# Side-chain replacements in an antibody Fv against a sortase

The target is a sortase from Amedibacillus dolichus, possibly a single domain of the full protein. Its site combines an exposed strand, an adjoining acidic helical segment and nearby nonpolar side chains.

Target sequence: MNVILHWKKGDLFYIHVLDEIYAYKVDQIDIILPDEISLYLQTEADKDWITLMTCMPYGVNTHRLLVRGERTL

Starting Fv: VH: QVQLVQSGAEVKKPGSSVKVSCKASGYPSIYENIHWVRQAPGQGLEWIGVIRPLFDDIAYNQKFKGRATITADKSTSTAYMELSSLRSEDTAVYYCARTHATINPSQTMIRVWGQGTLVTVSS VL: QIQLTQSPSSLSASVGDRVTITCSASSSSYYVYWYQQKPGKAPKAWIYKNSILLSGVPSRFSGSGSGTDYTLTISSLQPEDFATYYCQQNDDDLWTFGGGTKVEIK

Numbering is sequential along each chain and follows no antibody scheme. All structures and effects described here are model predictions, untested by experiment. Each mutant is built on and compared with the best design so far, called the template.

## Heavy Y to M at position 27 and H to K at 100, light I to L at 52

Heavy Y27 rests on target L33, and light I52 on target Q42. Heavy H100 hydrogen-bonds to target D30 and Y40 while lying against I31 and I32. In predicted binding, this mutant underperforms the template. It cannot be placed reliably on the target, so the cause remains unassigned.

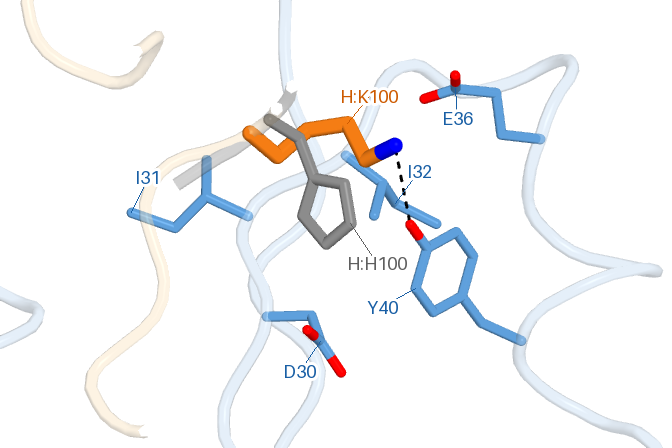
Heavy H to K at position 100, with the old side chain gray, the new one orange and target D30, I32 and Y40 blue. These views use one predicted model apiece and draw its polar contacts as dashes; the text goes by what most predictions agree on, which may be fewer bonds.

## Heavy A to Y at position 101 and N to T at 104

Heavy A101 pairs its backbone with target I31, while heavy N104 hydrogen-bonds to the target D27 backbone and contacts Q28. These CDR-H3 replacements leave predicted binding as it is, and neither is kept. Tyrosine preserves the pairing and reaches target L5, but threonine only grazes the strand, so a gain may offset a loss.

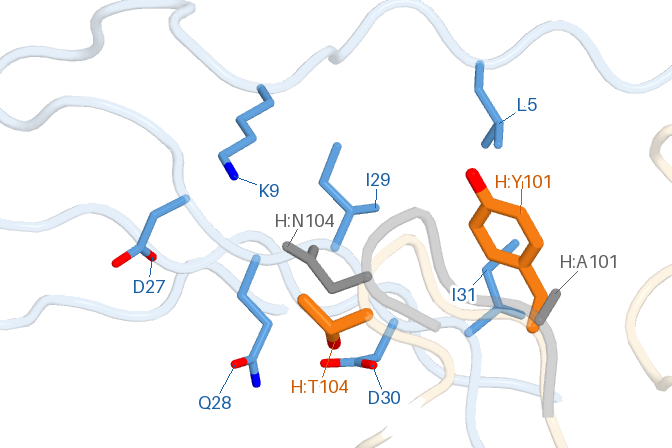
Heavy A to Y at position 101 and N to T at 104, with target L5, D27, Q28 and I31.

## Heavy H to N at position 100, light Y to I at 48

Heavy H100 links target D30 and Y40, and light Y48 covers target L39 and Y40. The computed verdict is neutral, and the template stands. Asparagine hydrogen-bonds to target E36 instead, perhaps compensating for the lost bonds, while isoleucine retains only L39.

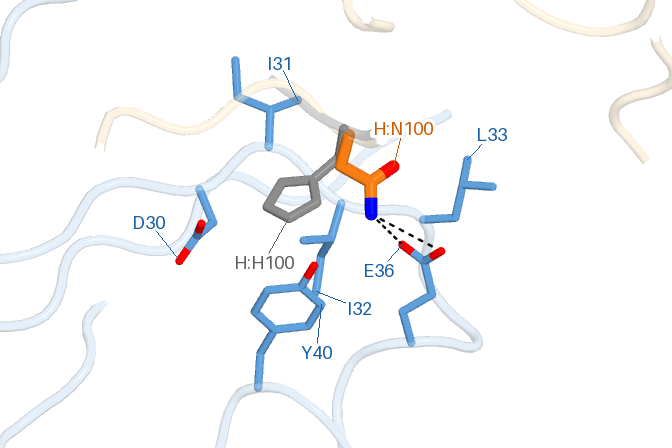
Heavy H to N at position 100, with target D30, E36 and Y40.

## Heavy E to L at position 32

Heavy E32 lightly brushes target L33 and H63. Relative to the template, predicted affinity decreases. No dependable structure emerges, but the result suggests that a polar or acidic group suits the neighborhood of H63 better than a hydrocarbon.

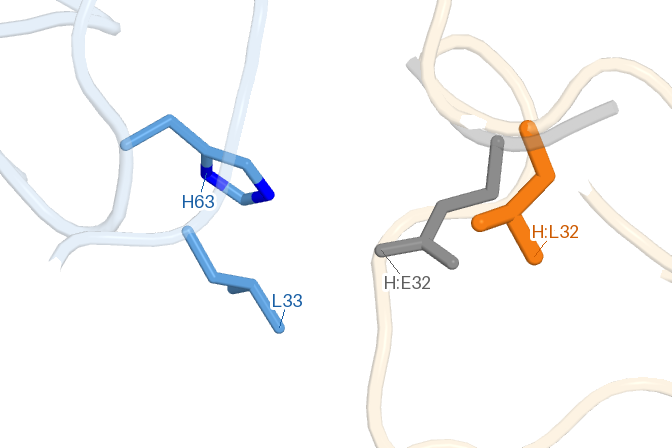
Heavy E to L at position 32, with target L33 and H63.

## Heavy Q to S at position 107 and R to K at 111

Heavy Q107 lies against target Q28, and heavy R111 forms a salt bridge with target E36. With both replacements, binding is expected to stay flat, so neither is adopted. Serine makes only glancing contact, while lysine preserves the bridge, suggesting that either positive side chain can serve.

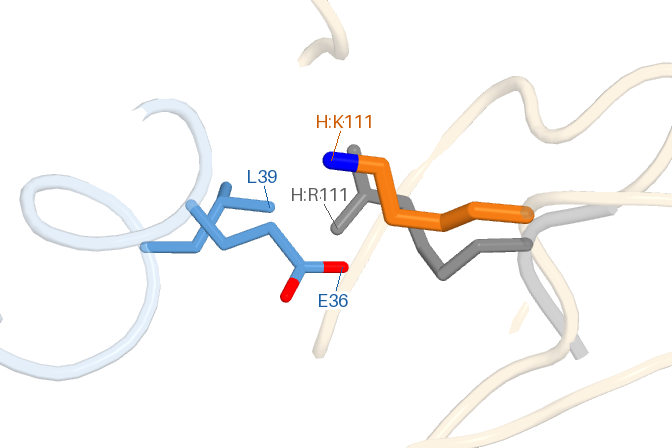
Heavy R to K at position 111, with target E36 and L39.

## Heavy E to L at position 32, A to F at 101 and I to Y at 103

Heavy E32 skirts target H63, while heavy A101 and I103 pair with the backbones of target I31 and I29. The mutant's modelled binding falls short of the template's. Its geometry is uncertain, and because the leucine is unfavorable alone, the aromatic rings need not be responsible.

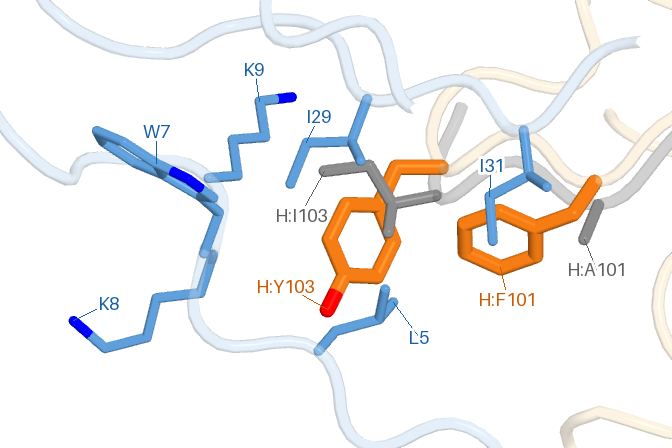
Heavy A to F at position 101 and I to Y at 103, with target K9, I29 and I31.

## Heavy H to Y at position 100, light Y to L at 48

Heavy H100 and light Y48 both meet target Y40, and the histidine also bonds to D30. These CDR-H3 and framework replacements weaken predicted binding. The new contacts are unresolved, though tyrosine may be too large for the space histidine occupies.

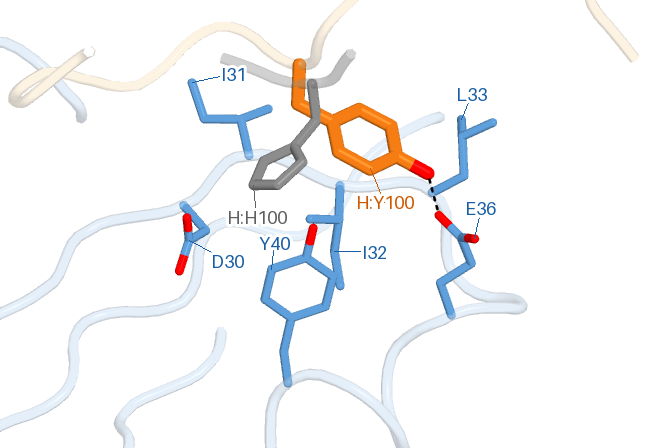
Heavy H to Y at position 100, with target D30, I32 and Y40.

## Heavy T to H at position 102, I to V at 103 and N to T at 104

Heavy T102 hydrogen-bonds to target D30 and the I29 backbone, heavy I103 contacts target K9 and I29, and heavy N104 bonds to the target D27 backbone. The predicted effect is favorable, and this mutant becomes the template.

Histidine gives up the bonds at 102, and valine keeps the backbone pairing. Heavy T104 settles against target K9, Q28 and I29 and bonds to the I29 backbone. The compact residues may fit the strand more closely, although no replacement is isolated.

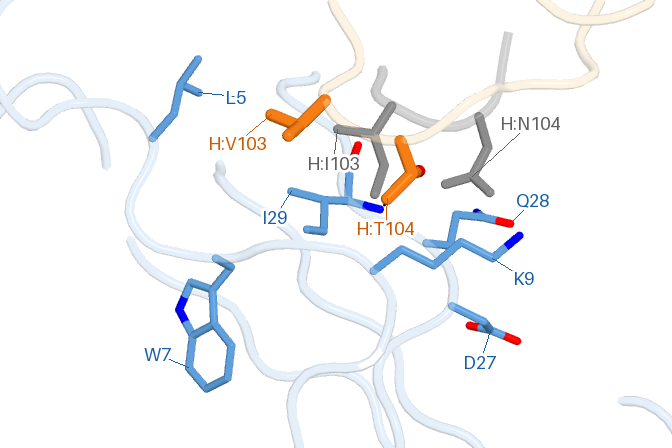
Heavy N to T at position 104 and I to V at 103, with target K9, Q28 and I29.

## Heavy Y to W at position 27, light Y to L at 31 and Y to M at 48

Heavy Y27 now contacts target L33, T62 and H63. Light Y31 grazes target E44 and W49, and light Y48 rests on target L39. The mutant is predicted to underperform the template. Without a trustworthy structure, the loss cannot be traced to any one tyrosine.

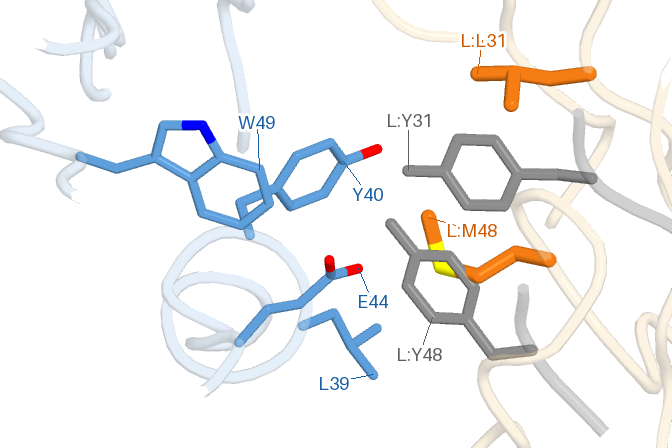
Light Y to M at position 48 and Y to L at 31, with target L39, Y40, E44 and W49.

## Heavy A to V at position 101

Heavy A101 holds target I31 through backbone hydrogen bonding alone. If valine is introduced, binding is expected to stay flat, and the template keeps alanine. Valine adds packing against I31, apparently too little to matter in this setting.

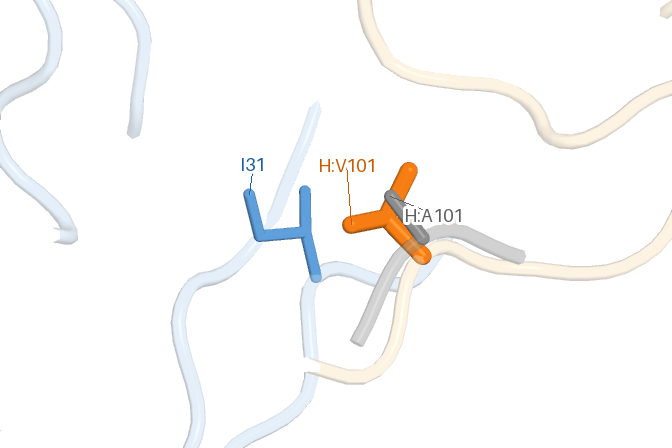
Heavy A to V at position 101, with target I31.

## Heavy A to V at position 101 and T to N at 104

Heavy A101 pairs with target I31, and heavy T104 nestles among target K9, Q28 and I29. The mutant's computed binding trails the template's. Its placement is uncertain, but valine alone is neutral, which points to the loss of threonine's compact branch in this loop.

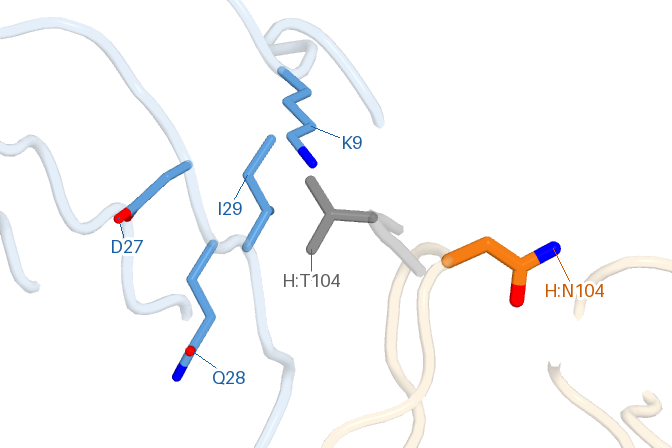
Heavy T to N at position 104, with the mutant laid onto the template's pose beside target K9, Q28 and I29.

## Heavy H to W at position 100 and T to D at 104

Heavy H100 sits between target D30 and Y40, and heavy T104 bonds to the target I29 backbone. These CDR-H3 replacements greatly weaken predicted binding. No reliable complex is obtained. Tryptophan may crowd the site, and aspartate may be repelled by target D27.

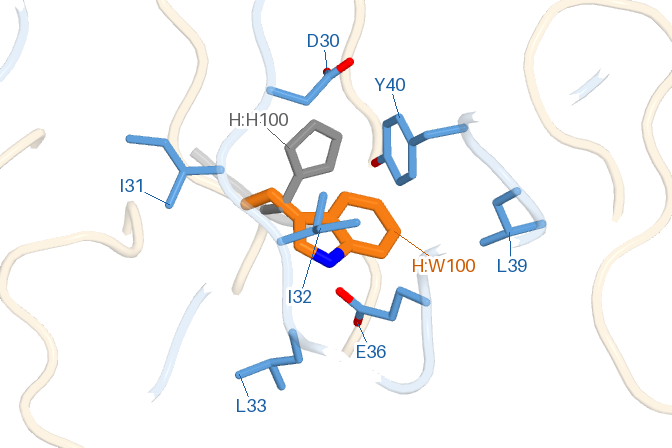
Heavy H to W at position 100, with target D30, I32 and Y40.

## Heavy H to T at position 102, light V to L at 32

Heavy H102 scarcely reaches target I29 and D30, and light V32 has no persistent target contact. The computed verdict is unfavorable. No dependable contacts explain it, though leucine could disturb the antibody's own packing.

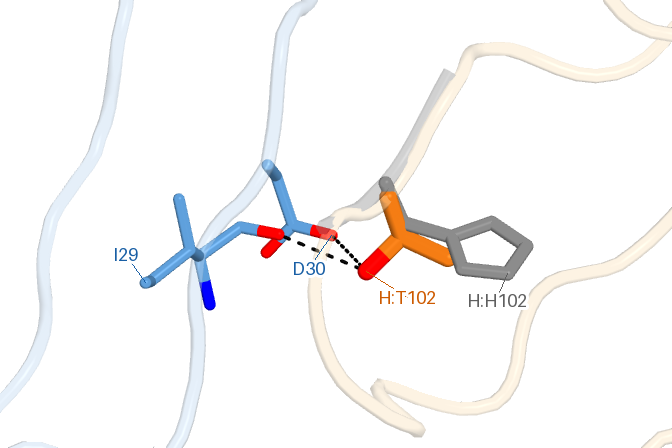
Heavy H to T at position 102, with target I29 and D30.

## Heavy S to L at position 29, H to T at 102 and T to N at 104

Heavy S29 makes no lasting target contact, heavy H102 skims the strand, and heavy T104 engages target K9, Q28 and I29. Predicted affinity decreases against the template. The arrangement is unresolved, but the decline agrees with the earlier return to asparagine at 104.

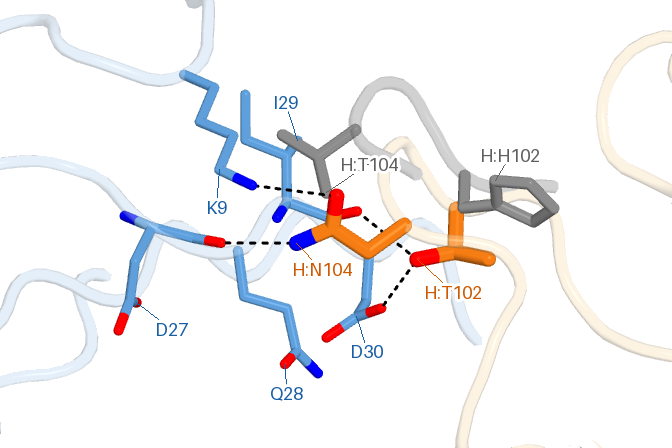
Heavy T to N at position 104 and H to T at 102, with target Q28, I29 and D30.

## Heavy H to T at position 102 and V to T at 103

Heavy H102 lies loosely by target I29 and D30, while heavy V103 pairs with I29. If both become threonine, binding is predicted to go up sharply, and this mutant becomes the template.

Heavy T102 regains its bonds to target D30 and the I29 backbone. Heavy T103 keeps the pairing, touches target K9 and adds a side-chain bond to the I29 backbone, while heavy T104 shifts its bond to target Q28. Threonine resembles valine in shape but carries a hydroxyl, which probably suits an exposed strand edge. Since T102 also appears in unfavorable mutants, the gain may depend on the combination.

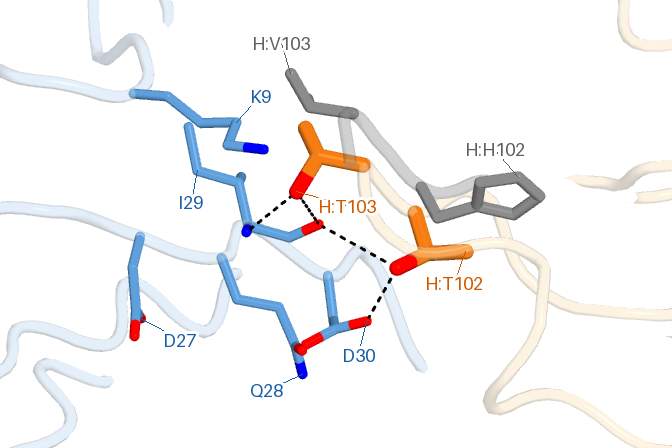
Heavy V to T at position 103 and H to T at 102, with the old binder laid onto the new pose beside target K9, I29 and D30.

## Heavy A to V at position 101, beside T102 and T103

Heavy A101 still meets target I31 only through its backbone. In predicted binding, the mutant outperforms the template and replaces it. Valine adds the same I31 packing that was neutral earlier, so this contact alone does not explain the difference. The neighboring threonines may hold the loop where the packing counts.

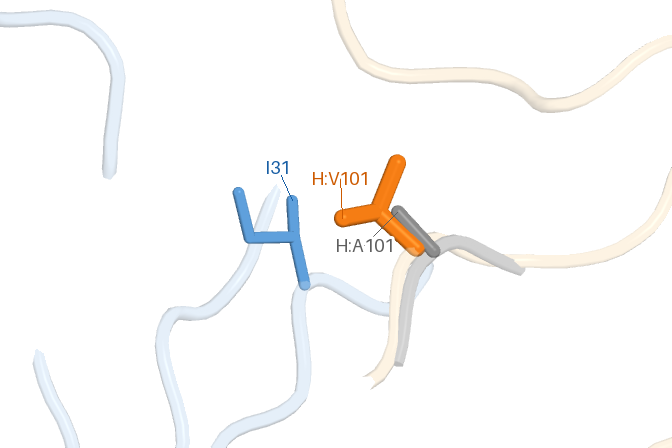
Heavy A to V at position 101, with target I31.

## Heavy Y to D at position 27 and T to D at 102

Heavy Y27 covers target L33, T62 and H63, and heavy T102 hydrogen-bonds to target D30. These CDR replacements severely weaken predicted binding. The structure is uncertain, but lost aromatic packing and a carboxylate facing D30 are both plausible causes.

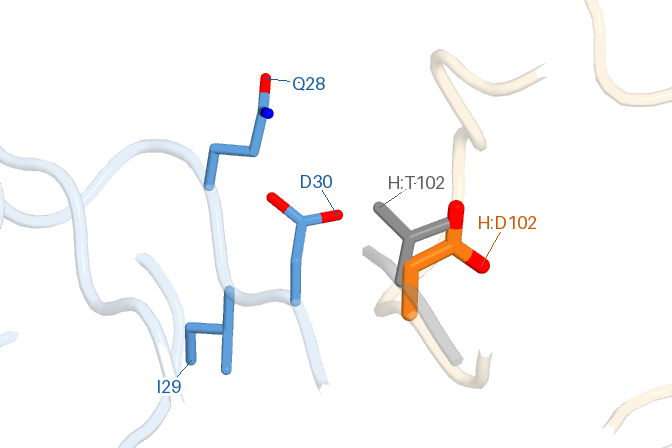
Heavy T to D at position 102, with target Q28, I29 and D30.

## Heavy Q to R at position 107

Heavy Q107 makes marginal contact with target Q28 and Y40. The predicted effect is strongly unfavorable. Arginine finds no stable target partner, while heavy H100 loses its packing with target I31 and light L54 with target L39. The long, charged side chain may unsettle the interface indirectly.

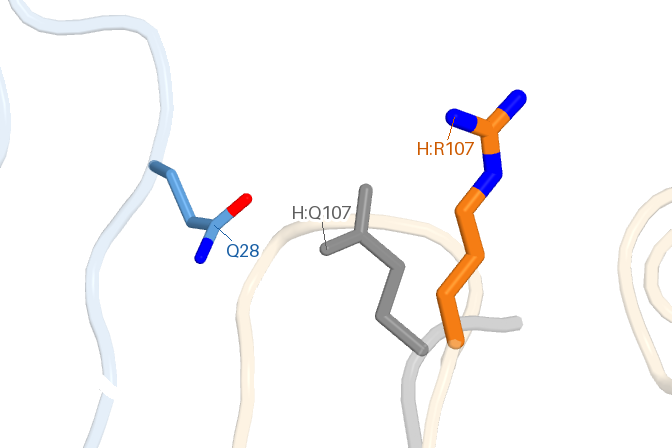
Heavy Q to R at position 107, with target Q28.

## Heavy A to V at position 101, I to T at 103 and N to T at 104 combined

The best design differs from the start by these replacements and is predicted to bind far better.

Final Fv: VH: QVQLVQSGAEVKKPGSSVKVSCKASGYPSIYENIHWVRQAPGQGLEWIGVIRPLFDDIAYNQKFKGRATITADKSTSTAYMELSSLRSEDTAVYYCARTHVTTTPSQTMIRVWGQGTLVTVSS VL: QIQLTQSPSSLSASVGDRVTITCSASSSSYYVYWYQQKPGKAPKAWIYKNSILLSGVPSRFSGSGSGTDYTLTISSLQPEDFATYYCQQNDDDLWTFGGGTKVEIK

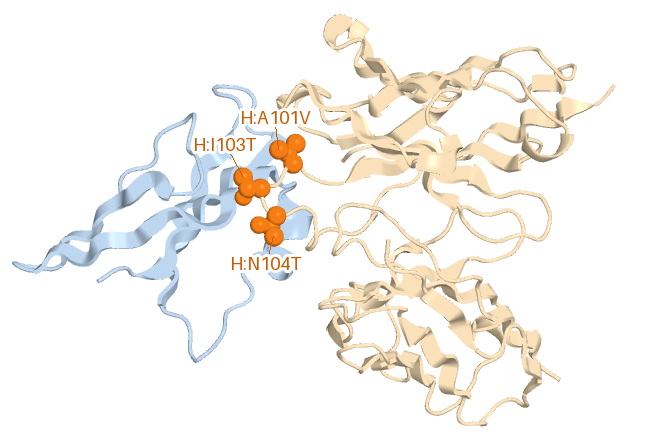
The final complex, with the target pale blue, the binder pale orange and side chains that differ from the start as orange spheres.

The predictions favor a CDR-H3 that follows the target strand from Q28 to I32, with heavy 101 and 103 pairing to the backbones of I31 and I29. Compact, branched side chains suit this stretch in combination: valine at 101 for packing, and threonines at 102 to 104 for hydrogen bonds to target D30, I29 and Q28. Heavy 100 suits a modest polar residue, with histidine linking the strand to target Y40.

Around this core, the favored design sets positive charges at heavy 98 and 111 against target E36, with 111 also reaching D35. Heavy Y27 and Y31 cover the patch formed by target L33, M56, P57 and H63, heavy E32 bonds to H63, and light Y48 and L54 rest on target L39.

The predictions argue most directly against leucine at heavy 32 and arginine at heavy 107. With less certainty, because these replacements come in groups, they also disfavor long or bulky residues at heavy 100, loss of tyrosine at heavy 27, and aspartate at heavy 102 or 104 beside an already acidic strand.